Client: What surface does this nanobody cover on its target, a winged helix-turn-helix domain-containing protein from Bacteroidia?

Target: MYKQDIKINSDLIWNLLSDVNALSIEEIEELTGYNEKFIYMALGWLLKENKILLTEKHGILYVESLKSDYSEMYF

Starting nanobody: QVQLQESGGGLVQAGGSLRLTCALSERTAGIFFYGWFRQPPGKEREFVASLIASSGFLHYTDSVKGRFTISRDNAENTLYLQMNSLKTEDTAVYYCAAYEKGSGSYGRRIAYWGQGTQVTVSS

Computed backbone of the complex, before any changes:
């Protein structure tokens, strides 16, 4: 898997999060057809861009989009 | 609430084309994801193609890229899958699905599924 493929996968996941605040890893697998390894690589890309955070609730890992009130943080 | 009905399946020779249609029973303002999935004989259901409602962003599984096109007609409340250059490995029951946004950050998404339409590709 090339760096460009990881970026493309991250764009899809980011687009899924445009309409919802959070998705579990299982939901992302279902809605993209990506296996878990490729999902985590794409999430690493989004984390580097400060677009998401990972949250665990009741043993389930969620990917959350950073809301507009967090967009003023630039890391 | 939302009912989905697929049509357009059938028997086709390899290299041929089919267009699947998915009629949705009502307007879909609360839907964020439209997709096509398929279940090949003896296998689990797998992702084929998707359209994200707000952005129009399209995604395809690798095996169908360049051959299949997902599209949506908002006026007719209809989702399509144009399948060209069909291969025997495309033989499956095809399902359309629509996912609601849900009401909360961590709420489960409600998914609506059609009953499926059979596509059989003969060599």
């Amino acid at each position: 898997m090339y760096k460009q493929d990881i970026k493309i996968n991250s764009d899809l996941i980011w687009n899924l999060l445009s309409d919802v605040n959070a998705l579990s890893i299982e939901e992302i697998e279902e809605l993209t057809g990506y296996n878990e390894k490729f999902i985590y690589m794409a999430l690493g890309w989004l984390l580097k861009e400060n677009k998401i955070l990972l949250t665990e609730k009741h043993g389930i890992l969620y990917v959350e989009s950073l809301k507009s009130d967090y967009s003023e943080m630039y890391f | 609430q939302v009912q989905l009905q697929e049509s357009g399946g059938g028997l086709v020779q390899a290299g041929g084309s089919l267009r699947l249609t998915c009629a949705l029973s009502e307007r879909t303002a609360g839907i964020f994801f439209y997709g096509w999935f398929r279940q090949p004989p003896g296998k689990e259901r797998e992702f084929v193609a998707s359209l994200i409602a707000s952005s129009g962003f399209l995604h395809y599984t690798d095996s169908v890229k360049g051959r299949f096109t997902i599209s949506r007609d908002n006026a007719e409340n209809t989702l399509y899958l144009q399948m060209n250059s069909l291969k025997t490995e495309d033989t499956a029951v095809y399902y359309c699905a629509a996912y609601e946004k849900g009401s909360g950050s961590y709420g489960r998404r409600i998914a609506y599924w059609g009953q499926g339409t059979q596509v059989t590709v003969s060599s």

Consultant: It covers two helices and the adjoining loops and strands. The target's L12, L16, V20 and L31 offer hydrophobic surface, bordered by polar N15 and acidic D19, E30 and E64. Numbering is sequential along each chain, with no antibody scheme. Every structure and outcome here is computed, and none rests on a binding measurement.

Client: What does F32K do in the binder's CDR1?

Consultant: The mutant is a far poorer predicted binder. F32 lies against the target's D19, V20 and L31, whereas with lysine no reliable complex emerges. A charge may be hard to accommodate beside those hydrophobic side chains.

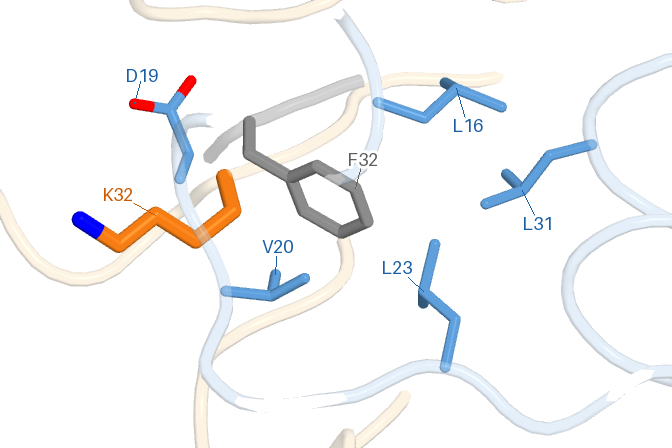
F32K beside target D19, V20 and L31, with the old side chain gray, the new one orange and target residues blue. These views use one predicted model apiece and draw its polar contacts as dashes; the description keeps to bonds found in a majority of the models.

Client: And F32M, at the same position?

Consultant: It is inferior to the start by the score. Methionine keeps the contacts with the target's D19 and V20 but misses L31. With its surroundings unchanged, the flexible chain seems a poorer fit than the ring.

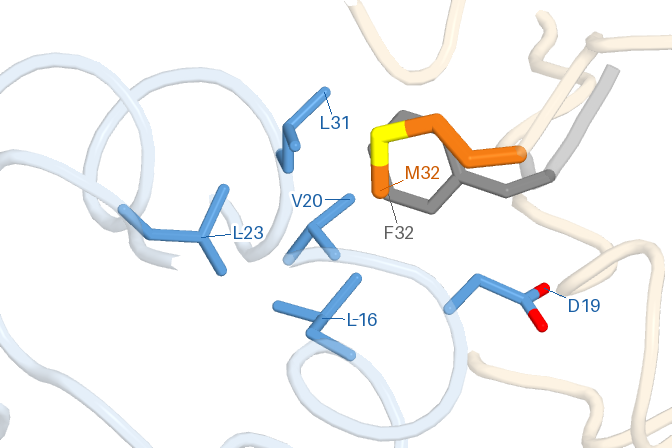
F32M with target D19, V20 and L31.

Client: How does K101G in CDR3 fare?

Consultant: Predicted affinity is about the same. Lysine rests against the target's D19, while glycine only grazes V20, so the lysine contact appears to contribute little. The start remains the running best.

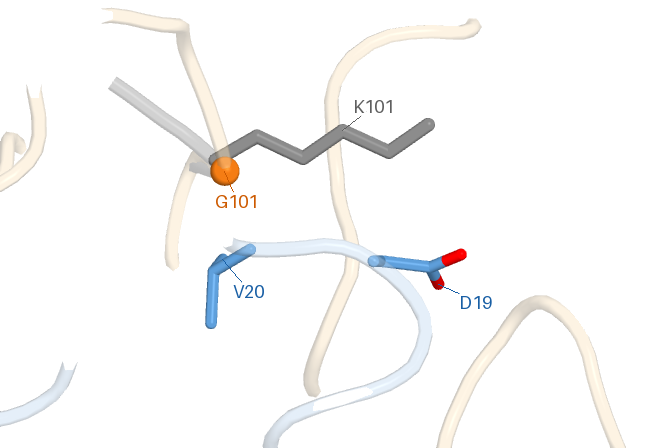
K101G with target D19 and V20.

Client: What about H59M in CDR2?

Consultant: This change is expected to reduce affinity. H59 sits against the target's L12, T32 and Y34 and hydrogen-bonds to the T32 backbone. Methionine retains L12 and Y34 but cannot make that bond. Elsewhere, the binder's F32 gains contact with target L23, but its S55 loses a hydrogen bond to N15 and its Y106 leaves A22.

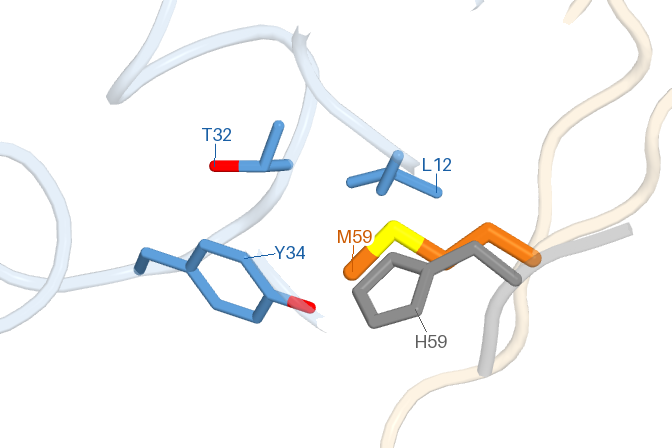
H59M with target L12, T32 and Y34.

Client: Suppose F32K is combined with S54D, S55T and F57Y in CDR2?

Consultant: That mutant is far inferior by the score. In the start, the binder's S54 hydrogen-bonds to target S18 and D19, its S55 bonds to N15, and its F57 covers L12 and N15. The mutant has no dependable docked arrangement to compare. F32K has that effect alone, so the other changes cannot be judged here.

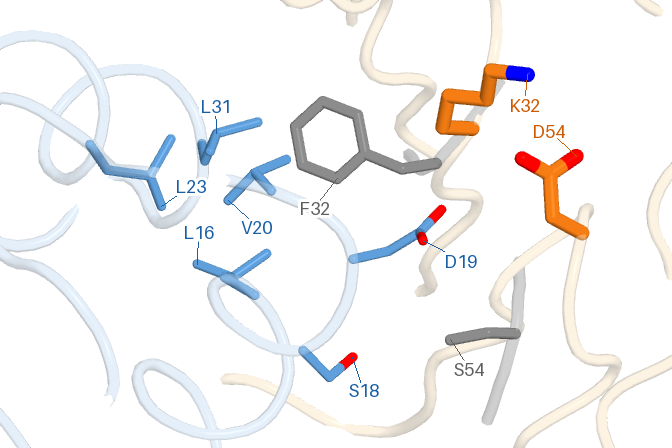
F32K and S54D with target S18, D19, V20 and L31.

Client: What happens with S105K in CDR3?

Consultant: It is level with the start by the score. Serine brushes the target's N21 and A22, while lysine lies against N21 and forms a salt bridge with E64. The binder's S54 loses its bond to target S18, which may offset the gain. The change is not kept.

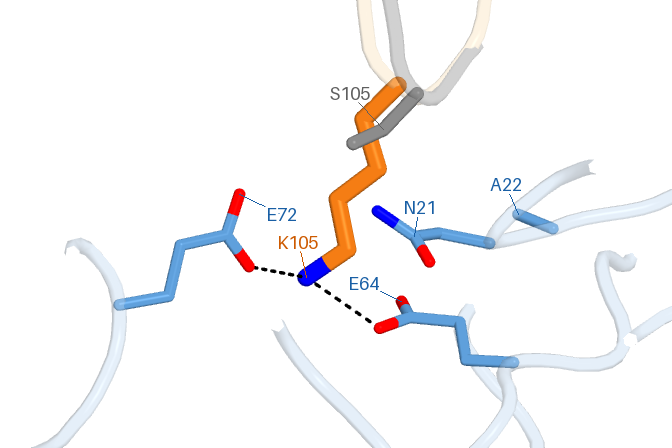
S105K with target N21, A22 and E64.

Client: Back in CDR2, how does H59I compare?

Consultant: It makes a poorer predicted binder. Isoleucine touches the target's L12 and T32 but gives up Y34 and the backbone hydrogen bond, and the binder's S55 again loses its bond to N15. Both replacements suggest that hydrophobic bulk cannot stand in for histidine's polar ring.

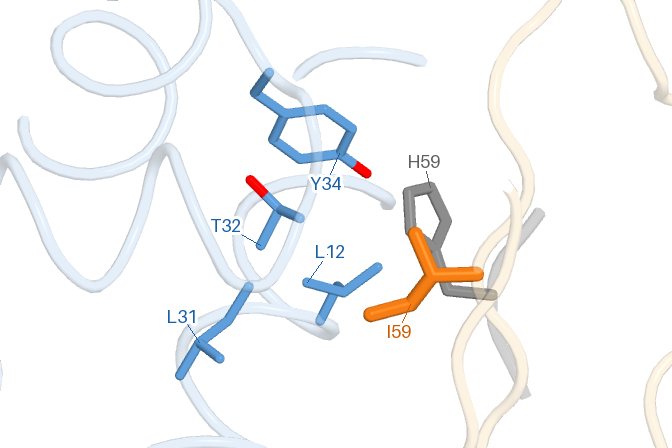
H59I with target L12, T32 and Y34.

Client: And F33Y in CDR1?

Consultant: The change is expected to enhance affinity, and this mutant becomes the running best. Tyrosine preserves the ring's packing against the target's L16 and L31 and adds a hydrogen bond to the L31 backbone, plausibly anchoring the ring. The backbones of binder G107 and R109 also gain bonds to target Y62 and E27, respectively.

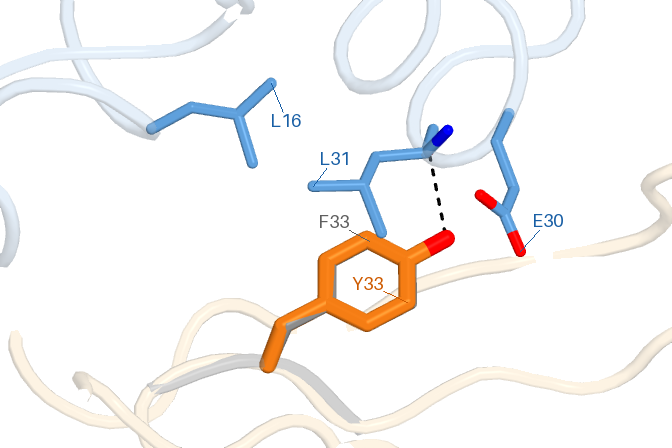
F33Y with target L16, E30 and L31.

Client: With Y33 in the binder, what does K101L do?

Consultant: It gives a much poorer predicted binder than the running best. Lysine now only skims the target's D19 and V20, and leucine packs against both. However, the binder loses the bond from G107 to target Y62 and a salt bridge from R108 to target E30. Since glycine was tolerated earlier, I infer that leucine's branched bulk disturbs CDR3.

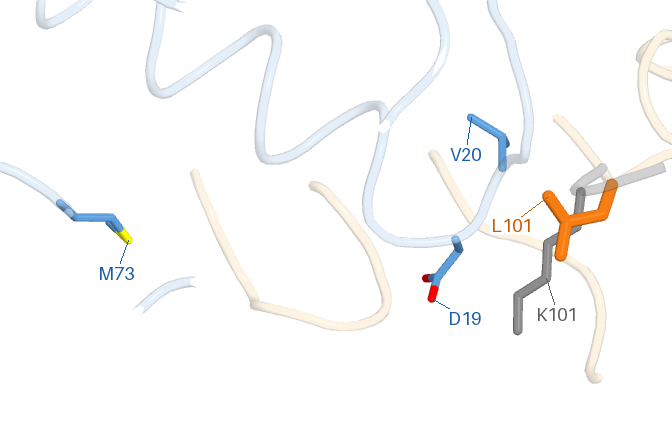
K101L with target D19 and V20.

Client: What comes of G107F in that loop?

Consultant: Expected affinity is essentially unchanged, so glycine stays. Its backbone bond to the target's Y62 disappears, and phenylalanine makes only glancing contact with E27 and Y62. The neighboring binder residue Y106 picks up a backbone bond to Y62 and touches target T55, perhaps compensating.

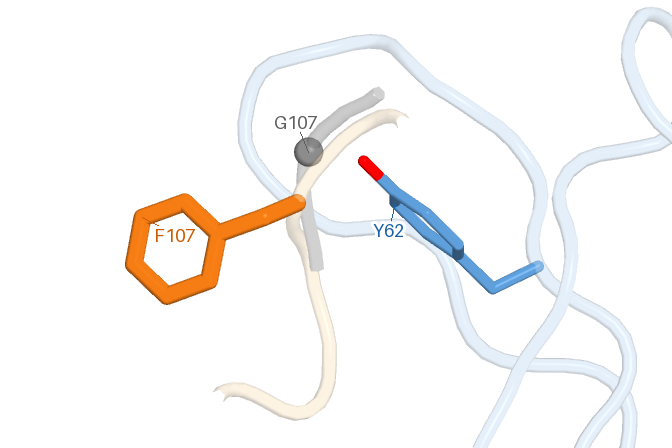
G107F with target Y62.

Client: How about S54W, S55I and F57W in CDR2, together with R108Y in CDR3?

Consultant: By the score, this is far inferior to the running best. Binder W54 still bonds to target D19 and lies against S18. Binder I55 touches N15 without serine's hydrogen bond, and W57 keeps target D11 and L12 but leaves N15. Binder Y108 has no stable contact in place of the salt bridge to target E30. The backbone bonds from binder G107 and R109 go too, although R109 gains a salt bridge to target E27. Lost polar pairings may explain the drop, but no single change is isolated.

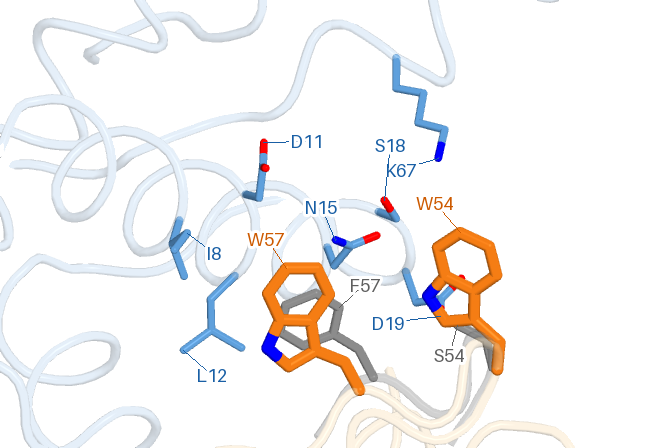
F57W and S54W with target D11, L12, N15, S18 and D19.

Client: What about Y33M, S54T, F57R and Y99I, spread across the three CDRs?

Consultant: Together they are expected to reduce affinity sharply, and no convincing complex is predicted. They remove the binder's rings at 33 and 57, along with Y99, which hydrogen-bonds to target E30 and packs against E30 and L31. Losing so much aromatic surface is a plausible cause, though the blame cannot be apportioned.

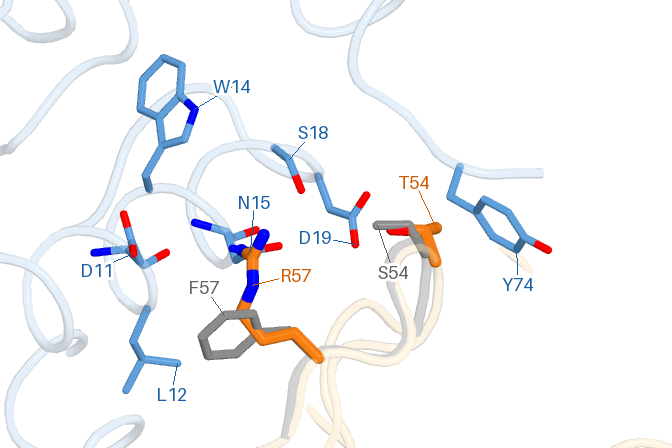
F57R and S54T, overlaid on the earlier design's pose, with target D11, L12, N15, S18 and D19.

Client: And the combination of G30N, F32V, F57Y and S105R?

Consultant: This mutant is superior by the score and becomes the running best, with all four changes kept. Binder R105 reaches target N21 and forms a salt bridge with E64, and binder Y57 covers L12 and N15 but no longer D11. Binder V32 retains only target D19, while N30, like the glycine before it, makes no lasting contact.

The binder's Y33 switches its backbone partner from target L31 to L16, its framework F37 meets target E30, and its R108 packs against E27. The bonds from binder S55 and G107 are lost. No change can take the credit alone, especially as lysine at 105 made the same bridge without a net gain. Evidently the ring at binder position 32 is dispensable in this setting.

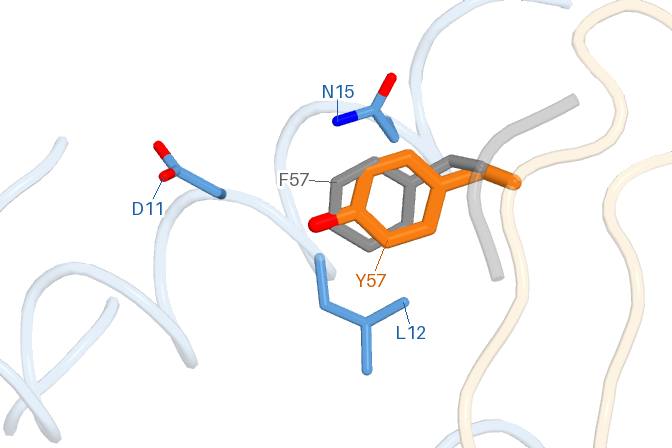
F57Y with target D11, L12 and N15.

Client: What does R108N in CDR3 do to that design?

Consultant: A large reduction in affinity is expected. R108 forms salt bridges with the target's E26 and E30 and lies along E27, whereas asparagine holds no steady contact. It is probably too short, and it lacks the charge to complement this acidic helix. Binder R109 also loses target V20 and its backbone bond to E27, though it now packs against E27.

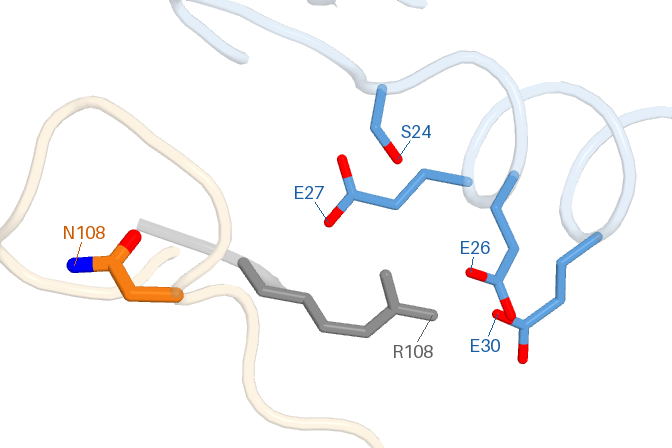
R108N with target E26, E27 and E30.

Client: How does S50L in CDR2 turn out?

Consultant: It is a better predicted binder and takes over as the running best. Serine hydrogen-bonds to the backbone of target L31. Leucine gives that up and only lightly touches L16 and L31, while binder R109 gains contact with target L23. A nonpolar side chain may suit those leucines, but such faint contacts do not fully explain the gain.

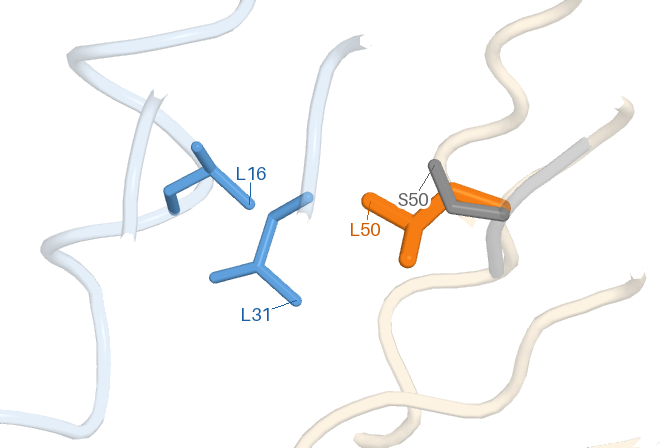
S50L with target L16 and L31.

Client: And Y57T, in the same loop?

Consultant: The mutant is markedly inferior by the score. Tyrosine spans the target's L12 and N15, while threonine makes no persistent contact, and binder R105 also loses target N21. The small side chain probably cannot reach the helix that phenylalanine and tyrosine both cover.

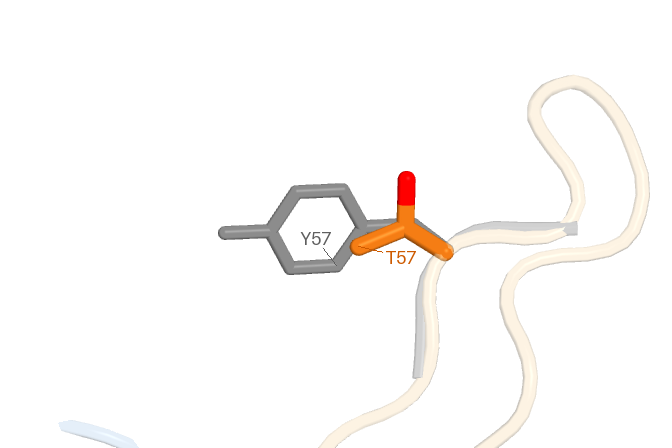
Y57T, with the old binder overlaid on the new pose and no target residue near enough to draw.

Client: Which design comes out best overall?

Consultant: The one carrying G30N, F32V, F33Y, S50L, F57Y and S105R. It is a far better predicted binder than the start, and its interface is modelled with confidence.

Final nanobody: QVQLQESGGGLVQAGGSLRLTCALSERTANIVYYGWFRQPPGKEREFVALLIASSGYLHYTDSVKGRFTISRDNAENTLYLQMNSLKTEDTAVYYCAAYEKGSGRYGRRIAYWGQGTQVTVSS

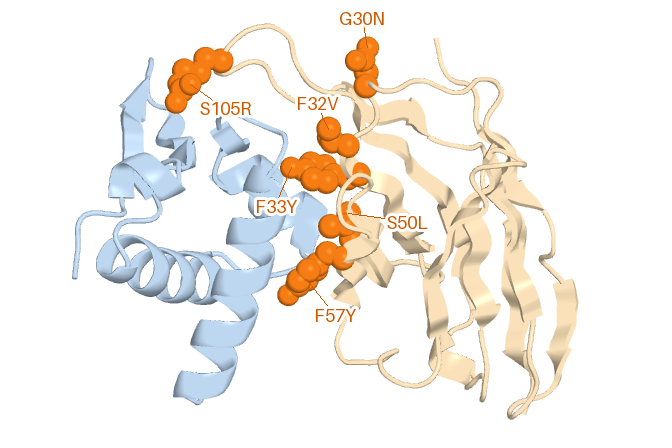
The whole final complex, with the target pale blue, the binder pale orange and side chains that differ from the start as orange spheres.

Client: So what does this target want from a binder?

Consultant: The predictions favor rings over its hydrophobic patch, ideally with a polar group that finds a partner. That means tyrosine at binder position 33 against target L16 and L31, phenylalanine or tyrosine at 57 over L12 and N15, and histidine at 59 bonding to the target's T32 backbone. Leucine is preferred to serine at 50. Binder F47, I52, Y99 and Y106 supply further packing, though none is tested alone.

Around that patch, they favor arginine at binder position 108, facing target E26 and E30. Binder R109 and R105 pair with E27 and E64, although their individual worth is less certain. The changes to avoid in the binder are lysine or methionine at 32, methionine or isoleucine at 59, leucine at 101, and short side chains at 57 or 108.